A lysine sticks out from one strand of our target, a DUF2000 domain-containing protein from Deinococcus. It offers a binder two things at once, a charged tip and a long, greasy stem, and beside it runs a loop bearing two prolines.

Here is the target: MDVKCVMVLADDLPVGLAVNAAGVLAVTLGHKVPSLLPANAVDASGTAHAGLINVPLPILVAERSALKTLHERALELEQVTLVGFSDVAQHARTYDAYVAALASTPAETLIYLGLALYGPKKALNKLVGNLPLYGRVPGG

And here is our starting minibinder, 67 residues long: QIHISSEEKDDLLFQLLQQGNLDLAQRFMNRVSWYDDDDIEDEAEAEERDEVIREARAYLRAVRESQ

Predicted structure:
Amino acid sequence: MDVKCVMVLADDLPVGLAVNAAGVLAVTLGHKVPSLLPANAVDASGTAHAGLINVPLPILVAERSALKTLHERALELEQVTLVGFSDVAQHARTYDAYVAALASTPAETLIYLGLALYGPKKALNKLVGNLPLYGRVPGG
Amino acid sequence: QIHISSEEKDDLLFQLLQQGNLDLAQRFMNRVSWYDDDDIEDEAEAEERDEVIREARAYLRAVRESQ
Repeated sequence: MDVKCVMVLADDLPVGLAVNAAGVLAVTLGHKVPSLLPANAVDASGTAHAGLINVPLPILVAERSALKTLHERALELEQVTLVGFSDVAQHARTYDAYVAALASTPAETLIYLGLALYGPKKALNKLVGNLPLYGRVPGG
Repeated sequence: QIHISSEEKDDLLFQLLQQGNLDLAQRFMNRVSWYDDDDIEDEAEAEERDEVIREARAYLRAVRESQ
């Protein structure tokens, strides 16, 4: 089965927030899908380096409303691994504060700033297949 | 129709993203790496796919030669 890996970020994030969101999403995705991480490597001096993702990870952009819909659709697909990064997660100063805030927030009111997805190519393409890459200049 | 393995599709997309050629990466993703060859419906789609493959290979060859 042909599997793919992708992120989608909100199109209105300042670059620092976008970079942080991608980092947070990548950490959890790598934990949930350990096969994305190849073995450690050794350089010519004998220094060990941690394995890095060795498959493409395109980062796309979407409006927040499209991210919300995308999250709902992805939750319904058992074959798709989904990681969400919400505004509640971004605003929390500690993990305990995040957990408490999340527990008091109905799912329908969550705002997603980013998603990471892993799964069959056909399933992912139906979810995100026409979204533009982050940083792409149209026409140009 | 140009022959290209799933491994080469991944390798080329990986490199296009690394190089920051996002226009070509987008076209390659849409027409080649995230597209099933079995879903090609006509000669125009097949030629568009082949053109994107040729462009990706040529671009990345030029990058390697300039280094």

Every structure and binding effect we discuss is computed rather than measured.

That lysine is the target's Lys4. The binder's first helix meets it with Asp10 and lays hydrophobic side chains along the target's Pro56 and Pro58. The second helix spans the site from target Arg136 to a patch around Val6 and Val128. Each variant is built on the current lead, and its swaps stay only if it takes over.

## Q18N/E47R

We begin with binder Gln18 in the first helix and Glu47 in the third, neither in steady contact with the target. Predicted affinity rises, and this becomes the current lead. The new residues make no lasting contact either, so the interface doesn't explain the gain.

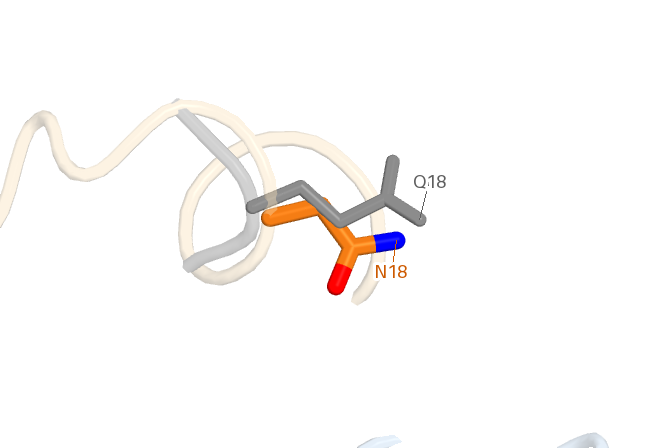
Q18N has no target residue near enough to draw; close-ups show the old side chain in gray, the new in orange and target residues in blue. These views use one predicted model apiece and draw its polar contacts as dashes; the text goes by what most predictions agree on, which may be fewer bonds.

## D23E/M29S

In the second helix, Asp23 pairs with target Arg136, while Met29 rests against target Pro58 and Leu60. The result is a large predicted loss, with no reliable bound arrangement. Serine may leave a hydrophobic gap, though the longer acid could share the blame.

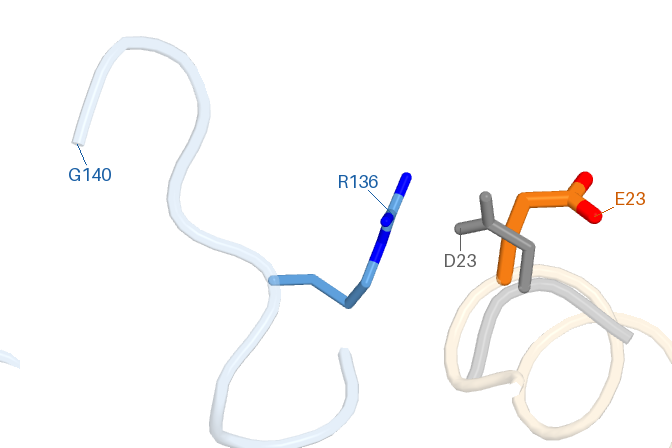
D23E is shown with target Arg136 and Gly140.

## L13F/W34L

Binder Leu13 touches target Pro56, and Trp34 spreads across the target's Lys4, Val6, Leu124, Asn125 and Val128. This pair is predicted to be very harmful. The binder can't be placed with confidence, perhaps because leucine covers much less than an indole, but neither swap is isolated.

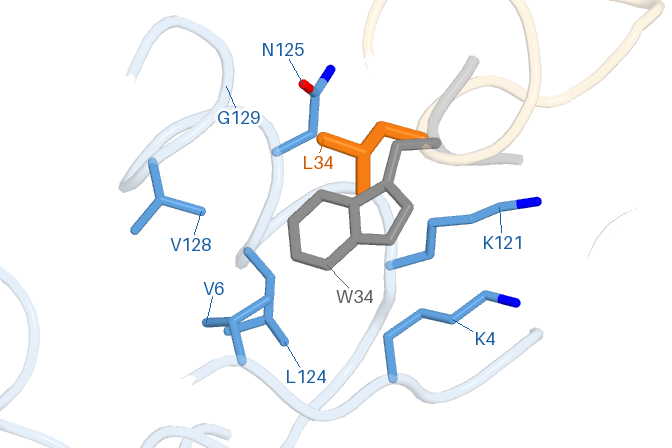
W34L appears amid target Lys4, Val6, Leu124, Asn125 and Val128.

## L22P/S33E

Binder Leu22 leans on target Gly135 and Arg136; Ser33 only grazes target Lys4 and Lys121. Predicted affinity falls. Glu33 gains a salt bridge to Lys4, but Pro22 loses hold of the target. That loss, or proline's strain on a helix, may outweigh the new charge pair.

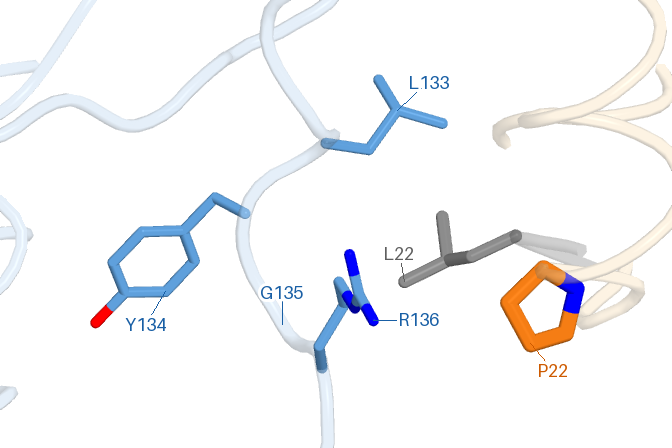
Here is L22P beside the target's Leu133 through Arg136.

## F14H/A25I

The binder's Phe14 lies over target Val55 and Pro56, and its Ala25 just brushes target Leu133. We get a steep predicted loss and no trustworthy complex. Histidine may be too polar for that loop, or isoleucine too bulky for alanine's place.

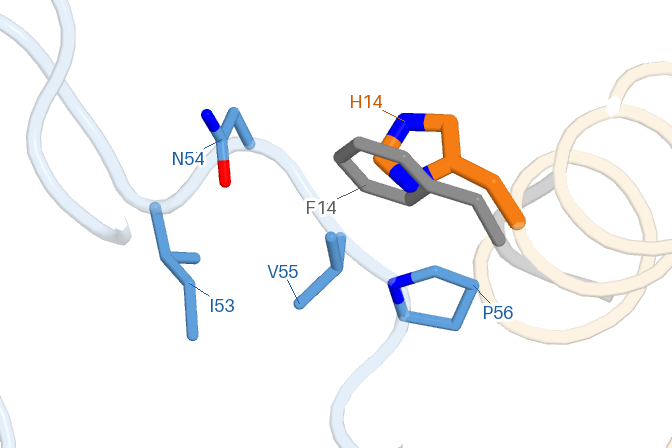
F14H faces the target's Ile53 through Pro56.

## D10L

Now take binder Asp10, which forms a salt bridge with target Lys4 and touches Pro56. This swap alone is predicted to be strongly deleterious, leaving the binding mode uncertain. Leucine branches as aspartate does but has no charge, which suggests that the lysine needs a polar partner.

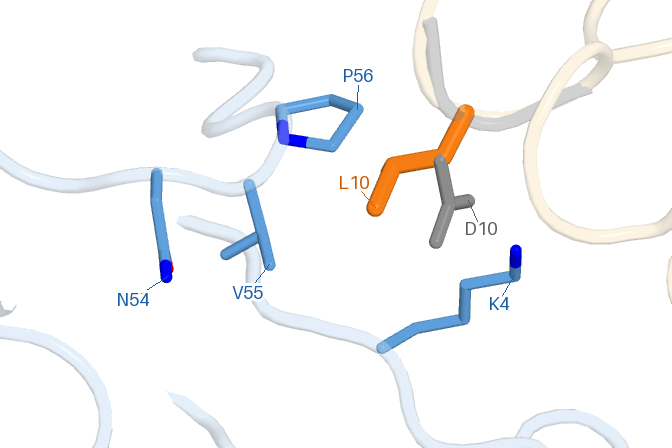
D10L, overlaid on the earlier design's pose, is shown with target Lys4 and Pro56.

## D10N/L22F

Here the binder's acid facing target Lys4 becomes an amide, and its leucine against target Gly135 and Arg136 becomes aromatic. The combination is predicted to be harmful. Asn10 hydrogen-bonds to Lys4, and Phe22 also reaches target Leu133. Giving up the salt bridge is a plausible cost, although the ring may contribute.

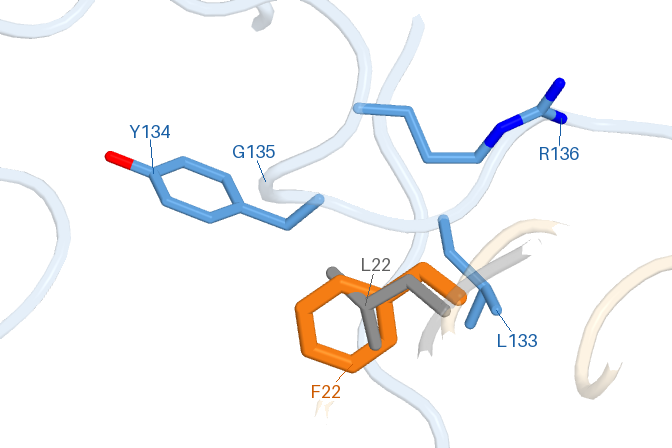
L22F sits by target Leu133, Gly135 and Arg136.

## L13E/L17E

These first-helix leucines cover the target's prolines, Leu13 on Pro56 and Leu17 on Pro58 and nearby Leu133. Predicted affinity falls sharply. No convincing complex emerges, probably because carboxylates shed water at great cost and get little back from a nonpolar surface.

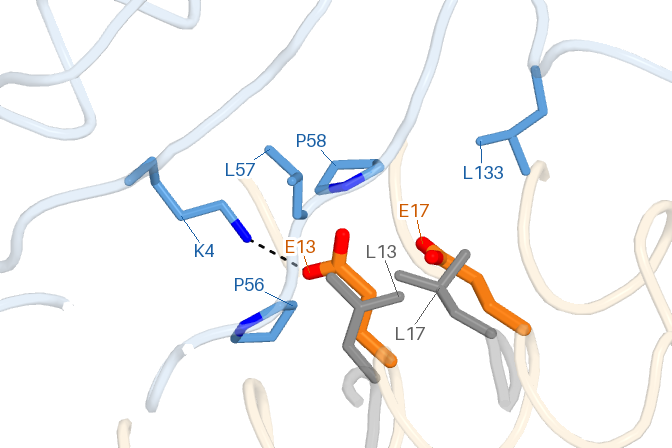
L13E and L17E are drawn with target Pro56, Pro58 and Leu133.

## D10E/A25G

This variant lengthens binder Asp10, the partner of target Lys4, and trims Ala25, which skims target Leu133. It brings a large predicted loss, without a dependable model of the interface. Glutamate may misplace the charge, or glycine may loosen the second helix.

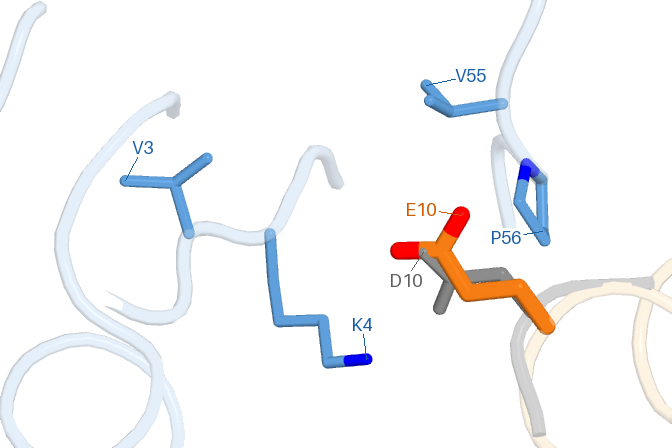
D10E is seen with target Lys4, Val55 and Pro56.

## K9A/R49W

Neither Lys9, in the binder's first helix, nor Arg49, in its third, holds on to the target. The swaps are predicted to be beneficial, and both join the current lead. They still make no steady contact, but binder Ser6 now hydrogen-bonds to target Asp2, and Leu17 reaches target Pro56. Binder Asp10 also comes near Asp2, a like charge, so the contacts are mixed and any benefit seems indirect.

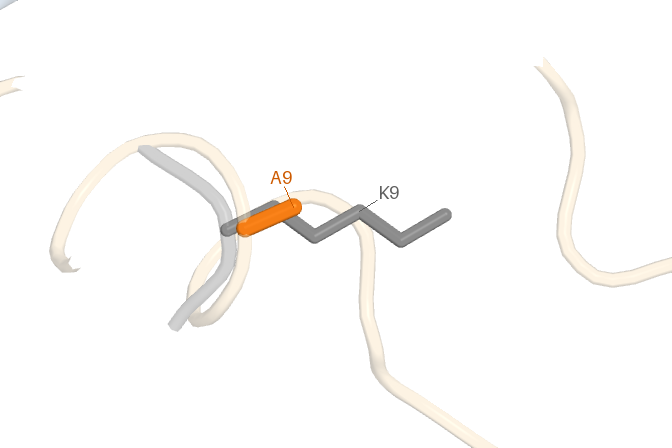
K9A is shown, with no target residue close enough to include.

## F14W/M29F

Binder Phe14 follows the target loop from Asn54 to Pro56, while Met29 nestles among target Pro58, Leu60 and Leu133. Enlarging both is predicted to be highly deleterious. The binder finds no clear position, possibly because one or both rings crowd the interface.

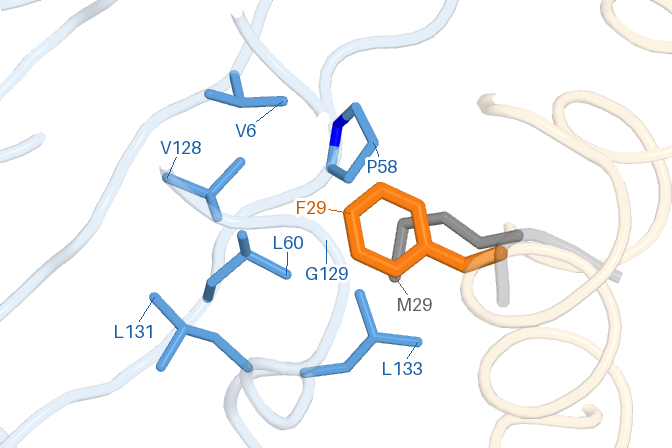
M29F is pictured with target Pro58, Leu60 and Leu133.

## L22I

Binder Leu22, now touching target Leu133, Gly135 and Arg136, changes to its isomer. Predicted affinity falls a long way. Ile22 keeps the other contacts but loses Gly135; binder Phe14 also leaves target Asn54, and Gln26 loses its hydrogen bond to the backbone of target Leu131. Branching nearer the backbone may shift how the helix sits.

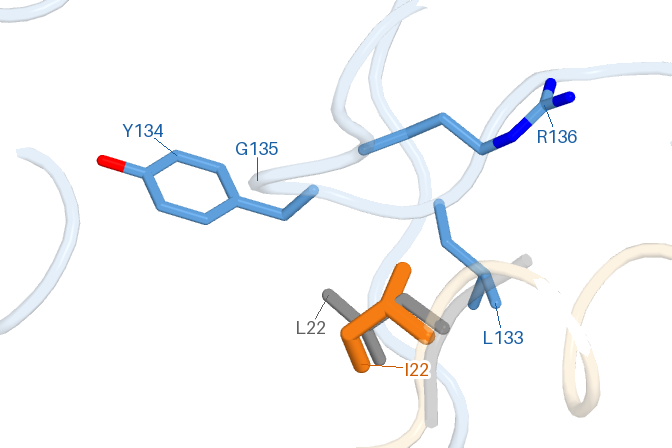
L22I lies alongside the target's Leu133 through Arg136.

## L17V

The binder's Leu17 spans target Pro56, Pro58 and Leu133. Shortening it gives a large predicted loss, and the docking becomes unreliable. Valine is still hydrophobic, so its shorter reach or poorer fit in a helix is the likely trouble.

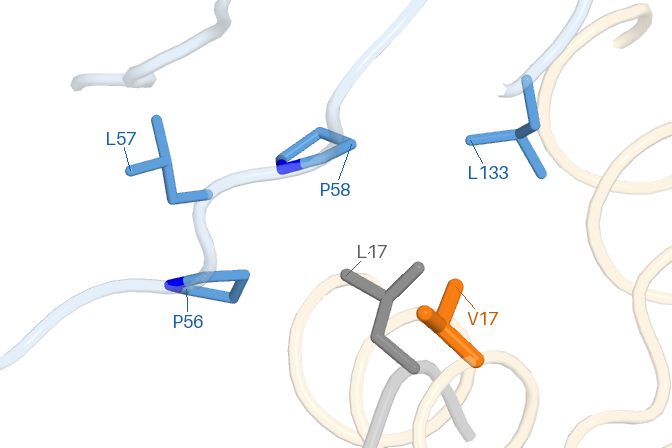
L17V appears with target Pro56, Pro58 and Leu133.

## L13F/D36E

Binder Leu13 sits on target Pro56, and Asp36, in a binder loop, pairs with target Lys121 and Lys122. This is predicted to be very harmful, with no settled complex to inspect. Both variants containing Phe13 fare badly, which casts suspicion on its bulk without isolating it.

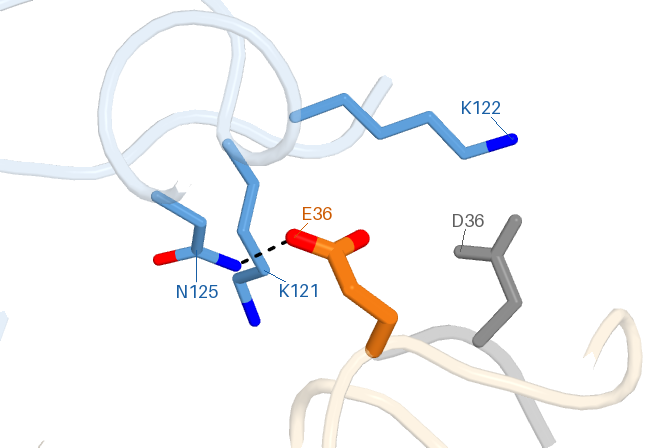
D36E is drawn with target Lys121, Lys122 and Asn125.

## W34Y/Y35D

Binder Trp34 covers the patch around target Val6 and Val128, while Tyr35 hydrogen-bonds through its backbone to target Lys121. The predicted loss is large. Tyr34 makes no stable contact, Asp35 hardly reaches target Asp2, and binder Asp10 trades target Lys4 for Lys121. The binder appears to have shifted, perhaps for want of its tryptophan anchor.

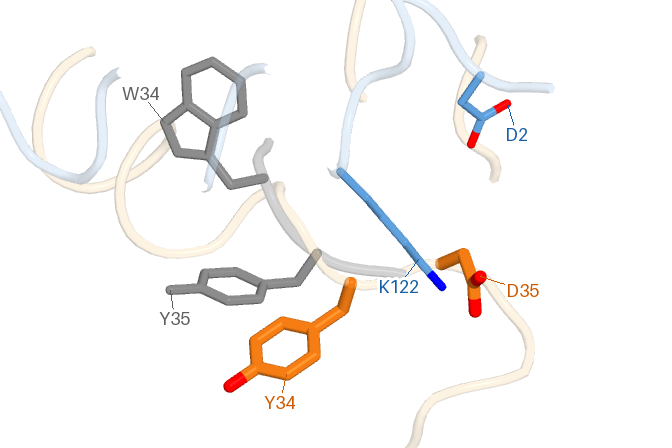
W34Y/Y35D is shown near target Asp2 and Lys122, with the old binder overlaid on the new pose.

## S33W

We return to binder Ser33, with its glancing contact to target Lys4 and Lys121. Predicted affinity rises strongly, and the current lead takes this swap. Trp33 lies against target Lys4, Val6, Pro56 and Pro58, apparently filling space that serine left open. That seems to outweigh the contacts lost between binder Leu17, Gln26 and Met29 and target Pro56, Leu131 and Leu60, respectively.

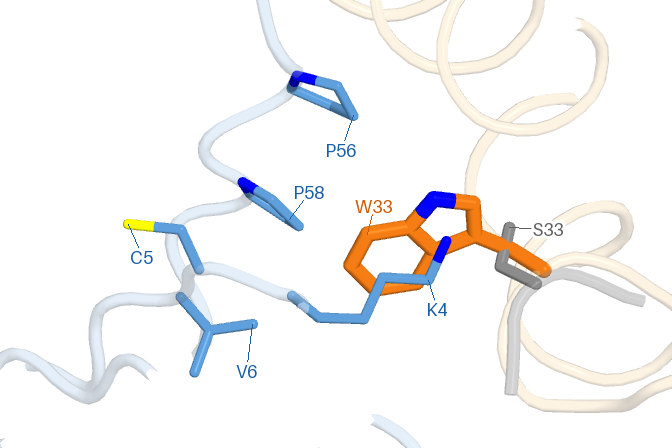
S33W is seen among target Lys4, Val6, Pro56 and Pro58.

## F14L/L17E

Binder Phe14 covers target Asn54 through Pro56, and Leu17 meets target Pro58 and Leu133. The pair is predicted to be deleterious. Leu14 retains only Pro56 and Glu17 only Pro58, so thinner packing and a charge on a nonpolar surface are likely costs.

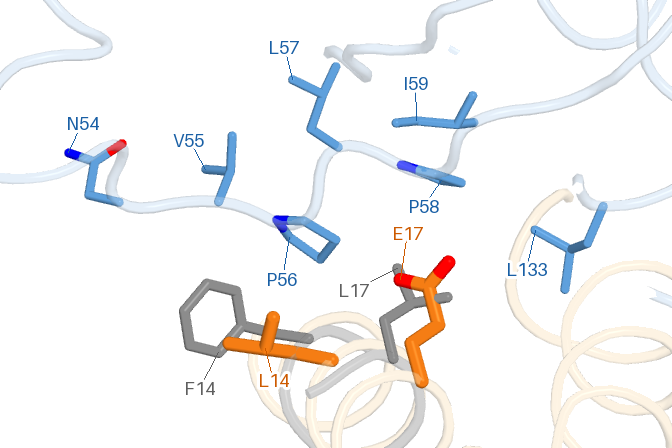
F14L and L17E appear with the target's Asn54 through Ile59, and Leu133.

## What this target wants

The best design overall carries K9A/Q18N/S33W/E47R/R49W, a large predicted gain over the start, with a confidently modelled interface.

Its sequence is: QIHISSEEADDLLFQLLNQGNLDLAQRFMNRVWWYDDDDIEDEAEAREWDEVIREARAYLRAVRESQ

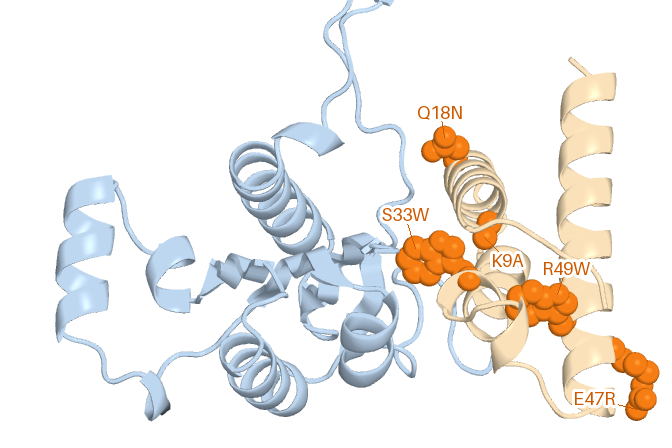
The whole complex shows the target in pale blue, the binder in pale orange and the changed side chains as orange spheres.

So what do the predictions favor? Around target Lys4, they favor serving both tip and stem: an aspartate at binder position 10 for the charge, and tryptophans at 33 and 34 for the stem and neighboring hydrophobic surface. Trp33 is the one gain we can assign to a single swap.

Along the target's proline loop, they favor the binder's Leu13, Phe14, Leu17 and Met29, with Leu22 against target Gly135 and Arg136. Shape matters here, since even valine at 17 or isoleucine at 22 brings a large predicted loss. Around the rim, the best model keeps binder Gln26 bonded to the backbone of target Leu133, and acids at 23, 36 and 39 facing target Arg136, Lys121 and Lys122, though none is tested alone.

The predictions argue against a hydrophobic residue at 10 and, on the evidence of paired swaps, against acids over the prolines, a smaller residue at 34, or extra bulk at 13, 14 and 29. Where they do reward bulk at the interface is a spot where a small side chain faces hydrophobic surface it can't reach.